The target is a DUF3168 domain-containing protein from Selenomonadaceae, possibly a single domain of it.

Target sequence: MSVLSEVYQSLKASADVTSLLAEGRKSIYHGWSKDAGSYPVLIYGIAADVPHITADNREVSHFVTIRIHIVTKNGAFTKLFHAVNAAMVNLGYMRKMCNEVNDDDLRIMICDYTISKKVEE

Starting nanobody, numbered sequentially along the chain: QVQLQESGGGLVQAGGSLRLSCAASEHLFWISTMGWFRQAPGKEREFVAAIKVFRGKTYYADSVKGRFTISRDNAKRTQYLQMSSLKPEDTAVYYCAADSWFGKYLIRFQVDYWGQGTQVTVSS

Backbone model:
């Protein structure tokens, strides 16, 4: 199961997450989405994939960073942030940052979660 | 490394129509806005149209309002520029553009990625 699929399944499976979203699991988007008609929504995707451990000029493991946008109109992030954070921690991710930004009338919290993965061939 | 792939340019008679397309690579992280700029010979590159990827809000230069329509198909990671009622002064190289920062610069469209350009020629 891919990293993106694991993240989606964890977020979708969390009742604490889906009960707070405007249209439940349908409000969880991978990067590019159809128009959101109602809020809050989540947007997730890969932000970075960088070497962690190398040996003999070979990459053995790598850090994968997942970025999650919590998108609201009113800036009420607290419950949804805690639910998302719990789902990501349950997958073994560590939160590296969380920032708030605005885009027109949207209030967005951007959180990065990092995990070390073995290189697969 | 092709990050934005344009298509649809060509030669058309005045009053005619063309549809430009631009597809974004899956490797582009967090495209918030896509759009088009154009450059006629001997002139500076100028803004034409833009669309917010997530919400679909559109923006147009005054010179193209009512004649050009920008849209997107997020499932295909593609935006489209429908050009109608074309005039000889619309003749230019049209560049696909993308801004990858969500909400970063509220006062300007800061282009992070450019396409290679596609020629549009409108004959009289």
């Amino acid at each position: 199961m891919s990293v993106l699929s694991e993240v989606y399944q964890s977020l979708k499976a969390s009742a604490d997450v889906t009960s707070l979203l405007a249209e439940g699991r349908k409000s969880i988007y991978h990067g590019w989405s159809k128009d959101a008609g109602s809020y809050p929504v989540l947007i997730y995707g890969i932000a970075a994939d960088v070497p962690h451990i190398t040996a003999d000029n070979r990459e053995v493991s790598h850090f994968v960073t997942i970025r999650i946008h919590i998108v609201t109109k009113n800036g009420a992030f607290t419950k949804l942030f805690h639910a998302v954070n719990a789902a990501m921690v349950n997958l073994g991710y560590m939160r590296k940052m969380c920032n708030e930004v605005n885009d027109d009338d949207l209030r967005i919290m951007i959180c990065d979660y990092t995990i070390s993965k073995k290189v697969e061939e | 490394q092709v990050q934005l792939q344009e298509s649809g340019g060509g030669l058309v008679q005045a009053g005619g129509s063309l549809r430009l397309s631009c597809a974004a690579s899956e490797h582009l992280f967090w495209i918030s806005t896509m759009g088009w700029f154009r450059q006629a010979p001997g002139k500076e590159r100028e803004f034409v149209a833009a669309i917010k990827v997530f919400r679909g809000k559109t923006y147009y230069a005054d010179s193209v309002k009512g004649r050009f329509t920008i849209s997107r198909d997020n499932a295909k990671r593609t935006q489209y520029l429908q050009m109608s009622s074309l005039k000889p002064e619309d003749t230019a190289v049209y560049y696909c553009a993308a801004d990858s920062w969500f909400g970063k610069y509220l006062i300007r469209f800061q282009v992070d990625y450019w396409g290679q350009g596609t020629q549009v020629t409108v004959s009289s």

All structures and binding effects described here are computed, and none is measured.

## Variant 1

In which direction does affinity for the target move with M34I/F54S/R55N?

Prediction: Downward. The swaps change a CDR1 methionine and remove an aromatic ring and a positive charge from CDR2. Neither design docks reliably, so contacts cannot explain the decline. The starting nanobody remains the parent, the design on which the next swaps are made.

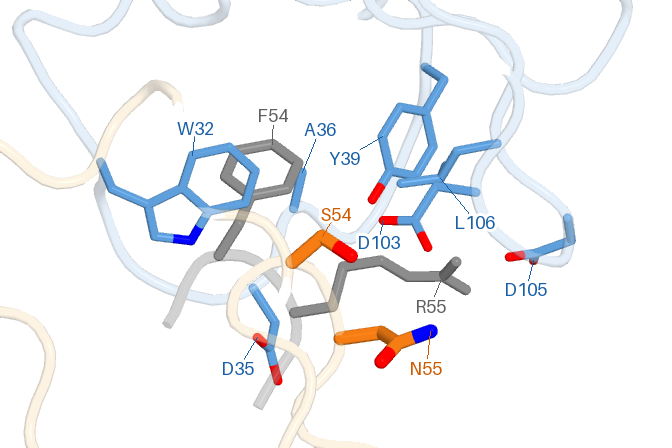
F54S/R55N with target Trp32, Asp35, Tyr39 and Asp105, showing old side chains in gray, new ones in orange and target residues in blue. In every panel, a dashed line is a polar contact in that particular model; the description keeps to bonds found in a majority of the models.

## Variant 2

How does S32Y affect complex formation?

Prediction: Complex formation is strongly favoured. A well-defined pose appears, with the binder's new CDR1 tyrosine lying against target Trp32 and His69 and hydrogen bonding to Arg67 and His69. Tyrosine probably suits this site because it combines a broad ring with a hydroxyl that reaches farther than serine's. This variant becomes the parent.

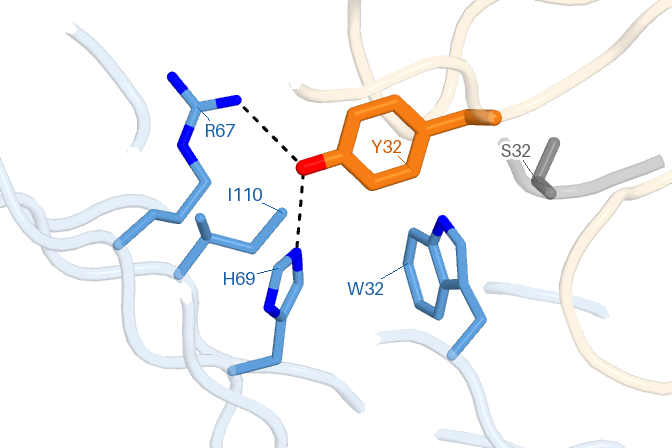
S32Y with target Trp32, Arg67, His69 and Ile110.

## Variant 3

After W30F/I31V/K104L, does the binder hold the target more or less avidly?

Prediction: Less avidly, it seems. Binder Phe30 stays in tryptophan's site but loses contact with target Ile43 and Tyr44, along with a hydrogen bond to the Ile46 backbone. Binder Val31 only grazes target Trp32, where isoleucine made a backbone hydrogen bond. In CDR3, Leu104 gains a contact with target Asp103, apparently too little to compensate.

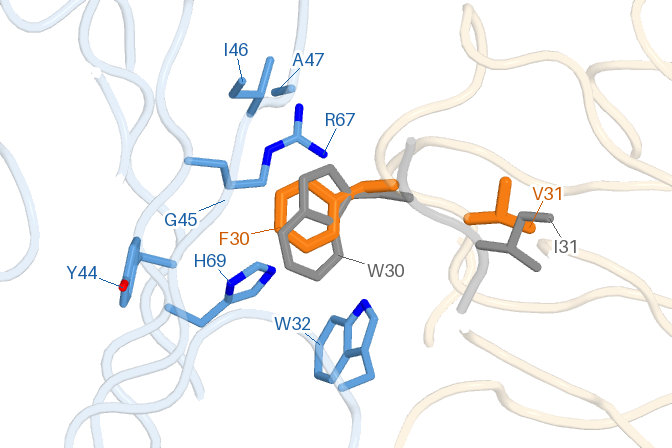
W30F/I31V with target Trp32, Tyr44, Ile46 and His69.

## Variant 4

Does F29D/Y32W/Y59F make the binder less effective at binding?

Prediction: Yes, far less effective. No reliable pose remains. The binder loses the Phe29 ring that rested on target Ile46, Ala47 and Ala48, the Tyr32 side chain that bonded to Arg67 and His69, and the hydroxyl of Tyr59, a residue that only brushed Asp104. Losing Tyr32 is a plausible cause, though it is not isolated here.

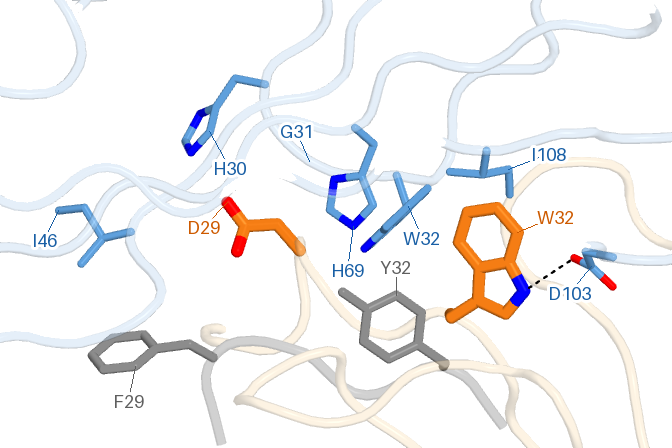
Y32W/F29D with target His30, Trp32, Ile46 and His69.

## Variant 5

Which way does affinity move with I31Q/K52Q/K57V?

Prediction: Sharply downward. In the parent, CDR2 residues Lys52 and Lys57 form salt bridges with target Asp103 and Asp104, respectively, while binder Ile31 bonds through its backbone to target Trp32. The variant has no dependable pose, perhaps because two positive charges facing an acidic patch are gone.

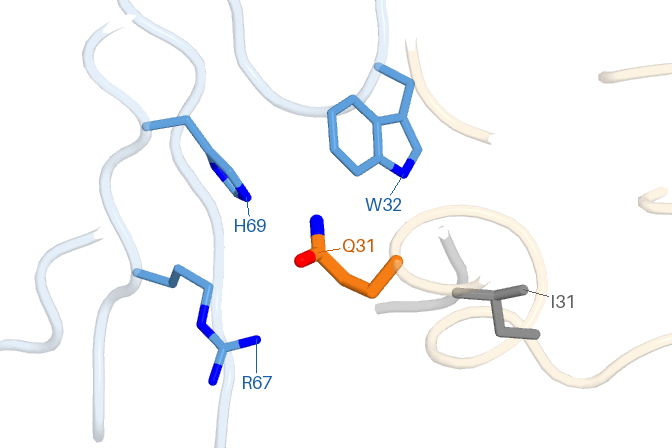
I31Q laid onto the parent's pose, with target Trp32, Arg67 and His69.

## Variant 6

What does W30F/Y32L/Y59G do to complex formation?

Prediction: Complex formation is strongly disfavoured. The binder no longer settles into a clear pose. Leucine cannot reproduce the hydrogen bonds from binder Tyr32 to target Arg67 and His69, which may matter alongside the smaller ring at position 30 and the lost side chain at 59.

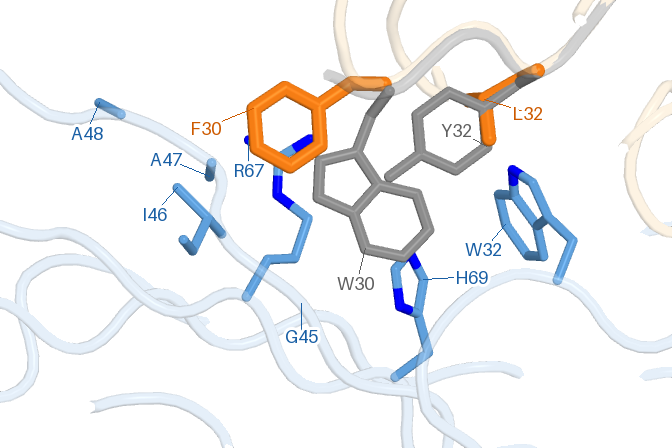
W30F/Y32L laid onto the parent's pose, with target Trp32, Ile46, Arg67 and His69.

## Variant 7

Is binding more or less avid after W30F/V53G/W101R?

Prediction: Less avid, apparently. Binder Trp101, in CDR3, lay against target Arg67, Met97 and Asn99; arginine makes no lasting contact and may be repelled by Arg67. Binder Gly53 gives up valine's contact with target Trp32, and Phe30 only skims Ala47 and Arg67. Binder Phe54 picks up target His69, Val71 and Ile108, seemingly without making up the loss.

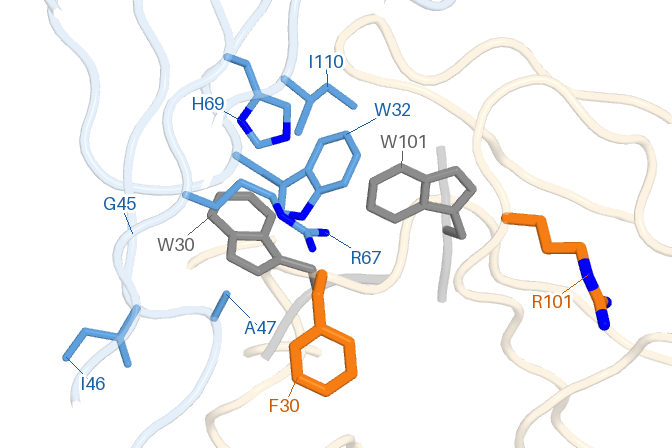
W30F/W101R with target Trp32, Arg67, His69 and Ile110.

## Variant 8

Does W30N/F54Y/W101Y render the binder less effective?

Prediction: Yes, by a wide margin. Three aromatic contact residues change together, and the pose becomes uncertain. Asparagine is probably too small to cover binder Trp30's site. Tyr54 adds a hydroxyl where phenylalanine met a largely hydrophobic patch including target Trp32, Tyr39, Ile43 and Leu106, and Tyr101 offers less surface than tryptophan.

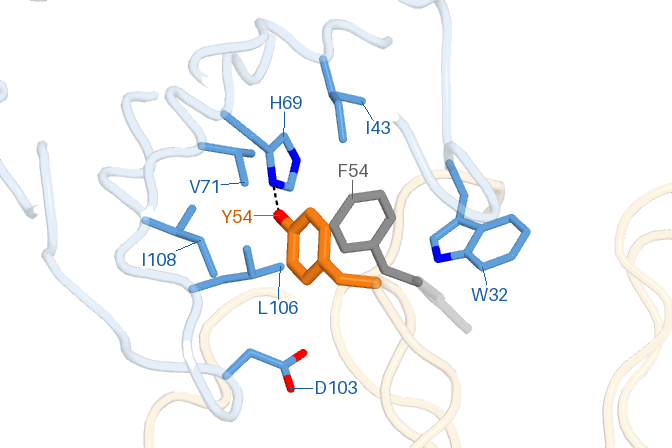
F54Y with target Trp32, Ile43, Val71 and Leu106.

## Variant 9

Where does affinity go with W30G/Y32N/F102P?

Prediction: Steeply downward. No convincing pose is found. Besides losing two CDR1 rings, the binder loses Phe102, which nestled among target Trp32, Val101, Asp103, Ile108 and Ile110. Stripping away so much aromatic surface is a likely cause, and proline may also reshape CDR3.

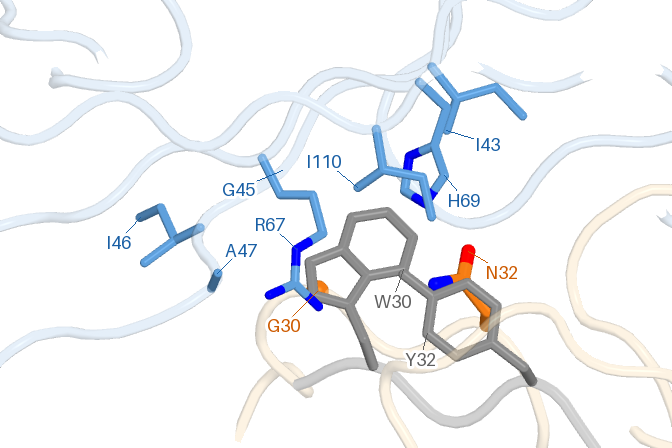
W30G/Y32N with target Ile43, Ile46, Arg67 and His69.

## Variant 10

How does complex formation respond to I31N/K52Y/W101D?

Prediction: It is heavily disfavoured. The variant fails to dock reliably. Binder position 31 turns polar, position 52 loses the charge that paired with target Asp103, and a small acid replaces the Trp101 ring beside target Met97. Any of these could contribute.

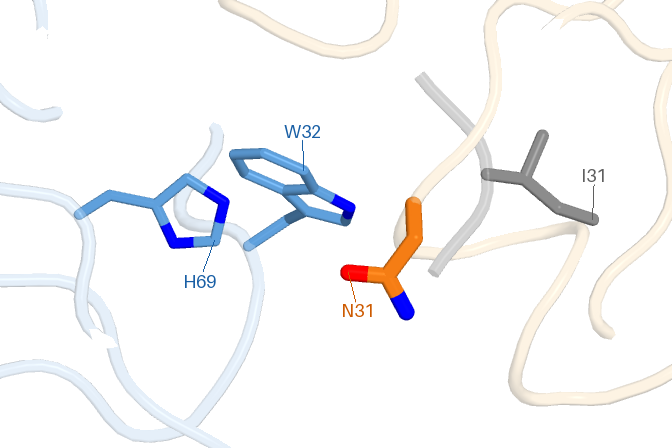
I31N laid onto the parent's pose, with target Trp32 and His69.

## Variant 11

With W30F alone, does the binder bind more or less avidly?

Prediction: Less avidly, it appears. Binder Phe30 still touches target Trp32, Gly45, Ala47, Arg67 and His69, and now rests against Ile46. However, it no longer reaches Ile43 or Tyr44, and it lacks the ring NH with which tryptophan can bond to the Ile46 backbone. Those losses probably explain its cost in this parent.

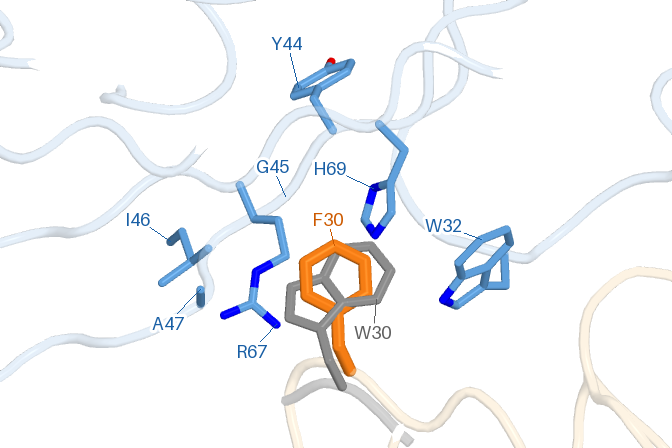
W30F with target Trp32, Tyr44, Ile46 and Arg67.

## Variant 12

Is the binder less effective with F29I/W30N/K52R?

Prediction: Yes, much less effective. The pose shifts. Binder Ile29 lies along target Gly31, Gly45, Ile46 and Ala47, but Asn30 merely grazes Arg67, leaving tryptophan's broad site largely uncovered. Binder Arg52 bonds to the target Asn102 backbone instead of pairing with Asp103, and Lys57 loses its salt bridge to Asp104. The damage thus seems to extend across the interface.

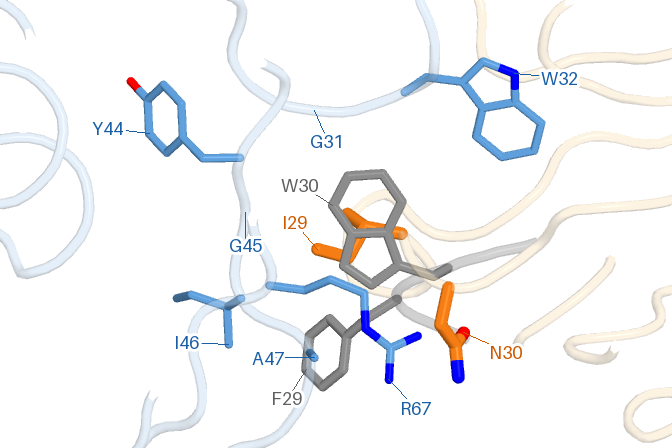
W30N/F29I with target Gly31, Trp32, Ile46 and Arg67.

## Variant 13

In which direction does Y32W/F54W/S100F move affinity?

Prediction: Far downward. All three binder side chains grow, including Ser100, which only brushed target Arg67, and no clear pose survives. Crowding is one possible reason, and the loss of binder Tyr32's hydroxyl is another.

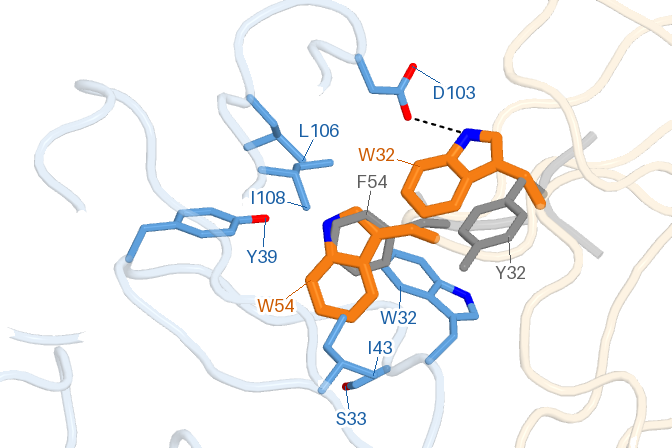
F54W/Y32W with target Trp32, Tyr39, Ile43 and Leu106.

## Variant 14

What is the effect of F29D/W30F/V53M on complex formation?

Prediction: Complex formation is favoured. Binder Asp29 trades phenylalanine's nonpolar contacts for hydrogen bonds to target His30 and the Ile46 backbone, including a backbone-to-backbone bond. Binder Phe30 now reaches target Ile43 and Tyr44, while Met53 keeps the contact with Trp32. New salt bridges link binder Lys52 to target Asp104 and framework Arg72 to target Asp35.

Since W30F alone is unfavourable, its companions appear to change the balance, perhaps because Asp29 takes over the bonding to Ile46. This variant becomes the parent.

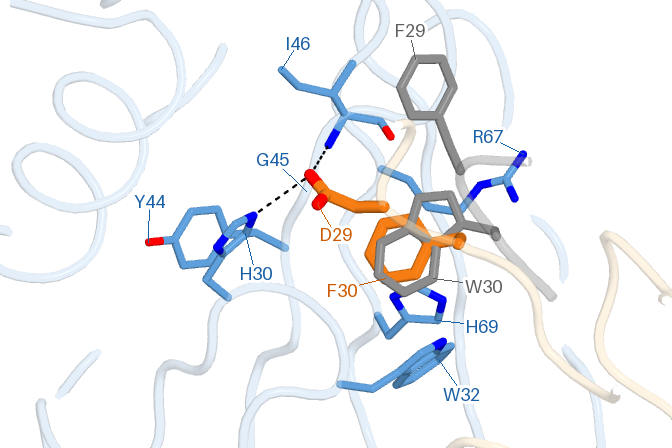
W30F/F29D with target His30, Tyr44, Gly45 and Ile46.

## Variant 15

Does the binder grip the target more or less avidly after D29N/I31F/R55T?

Prediction: Much less avidly, it seems. Despite resembling aspartate, binder Asn29 keeps none of the bonds to target His30 and Ile46. Binder Thr55 loses arginine's salt bridge to target Asp105 and its backbone bond to Asp35. Binder Phe31 adds packing against target Trp32, but the lost polar contacts probably outweigh it.

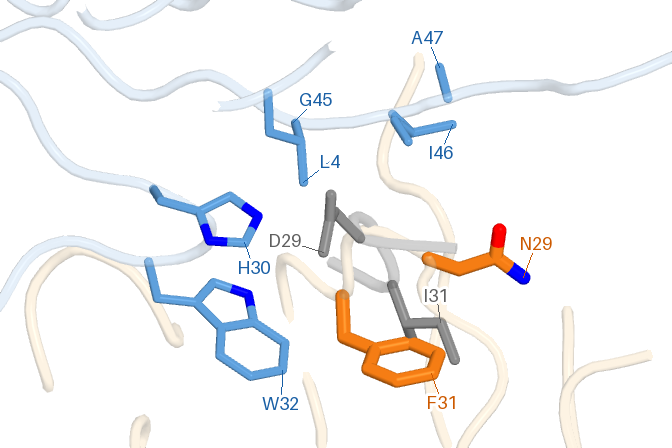
D29N/I31F with target His30, Trp32, Gly45 and Ile46.

## Variant 16

Does L28I/M53S/S100N leave the binder less effective?

Prediction: No, more effective. Binder Ile28 drops leucine's contact with target Ala48, Ser53 still touches Trp32, and Asn100 brushes Arg67 as serine did. Elsewhere, binder Phe54 gains target Asp35 and Ala36, although Arg55 comes near the like-charged target Lys73. These contacts do not clearly explain the gain. This variant becomes the parent.

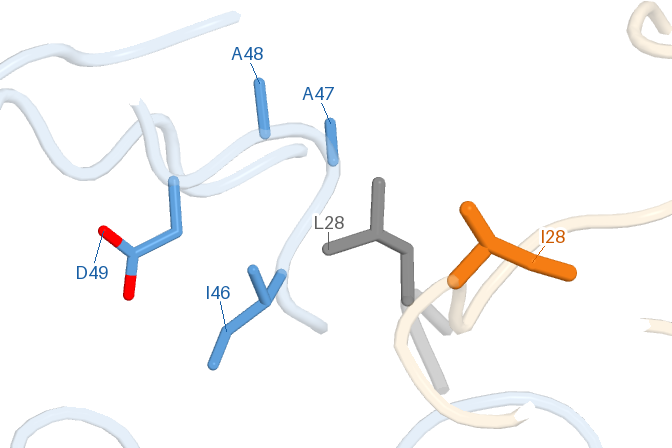
L28I with target Ile46, Ala47, Ala48 and Asp49.

## Variant 17

Which way does D29Y/W101E/G103H take affinity?

Prediction: Downward. Binder Tyr29 rests on target Ile46, Ala47 and Ala48 but gives up aspartate's hydrogen bonds. In CDR3, Glu101 loses tryptophan's packing on target Arg67, Met97 and Ile110, and His103 loses glycine's backbone bond to target Asp103. Each loss could contribute.

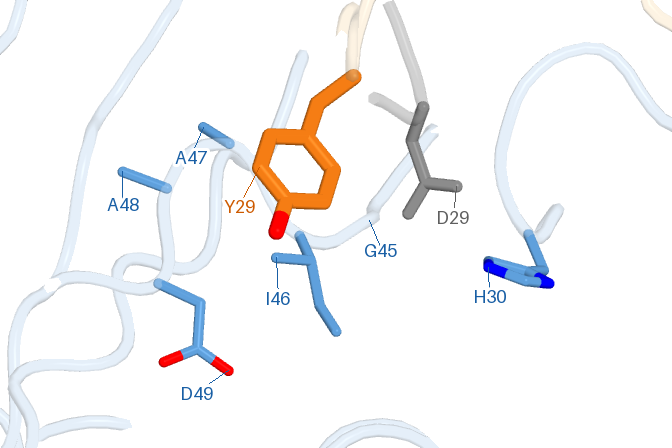
D29Y with target His30, Ile46, Ala47 and Ala48.

## Variant 18

How does K52R/S53A/Y105W bear on complex formation?

Prediction: Complex formation is strongly disfavoured. Binder Arg52 keeps the salt bridge to target Asp103, and Ala53 still meets Trp32. In CDR3, however, Trp105 loses tyrosine's hydrogen bonds to target Asp104, and binder Phe54 also leaves target Asp35 and Ala36. The missing hydroxyl may matter, though these apparently mild swaps are not tested separately.

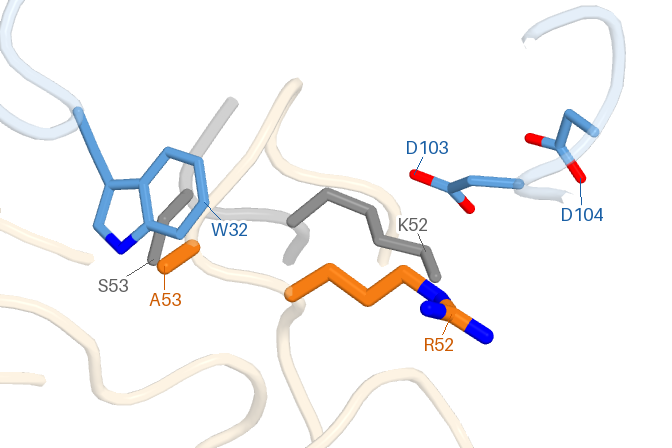
K52R/S53A with target Trp32, Asp103 and Asp104.

## What this target wants

The best design is variant 16, which carries L28I/F29D/W30F/S32Y/V53S/S100N relative to the start. It has a confidently modelled interface and is predicted to bind far better than the starting nanobody.

Its sequence is: QVQLQESGGGLVQAGGSLRLSCAASEHIDFIYTMGWFRQAPGKEREFVAAIKSFRGKTYYADSVKGRFTISRDNAKRTQYLQMSSLKPEDTAVYYCAADNWFGKYLIRFQVDYWGQGTQVTVSS

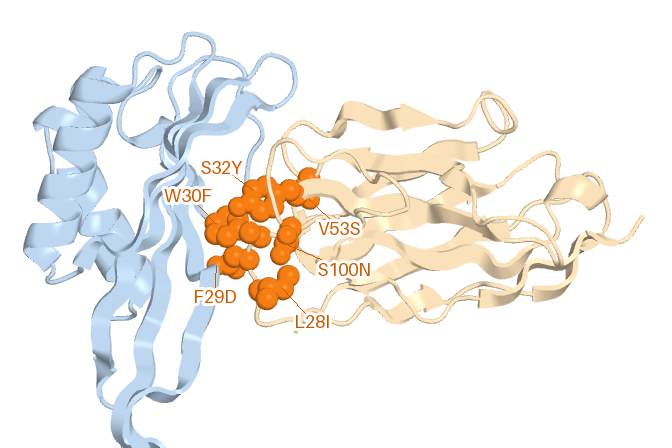
The final complex, with the target in pale blue, the binder in pale orange and side chains that differ from the start as orange spheres.

The predictions favour aromatic binder side chains around target Trp32 and the neighbouring strands. The clearest case is binder Tyr32, the only swap shown to help by itself, which both packs and hydrogen bonds beside target Arg67 and His69. Binder position 30 appears to need a ring too: tryptophan is preferred beside Phe29, while phenylalanine works in the designs where Asp29 bonds to target His30 and Ile46. Binder Phe54, Trp101 and Phe102 cover further hydrophobic surface, including target Ile43, Met97, Leu106, Ile108 and Ile110.

The target's acidic residues appear to want positive charges and hydrogen-bond donors. Binder Lys52, Lys57, Arg55 and Arg72 pair with target Asp103, Asp104, Asp105 and Asp35, respectively. Binder Tyr59 and Tyr105 also bond to Asp104, and the Gly103 backbone bonds to Asp103. Binder position 53, by contrast, accommodates valine, methionine or serine.

The predictions argue against replacing binder Tyr32, putting a small residue at 30, putting a charge at 101 or neutralising the basic residues of CDR2. These warnings come from combined swaps, so the cost of each one alone remains uncertain.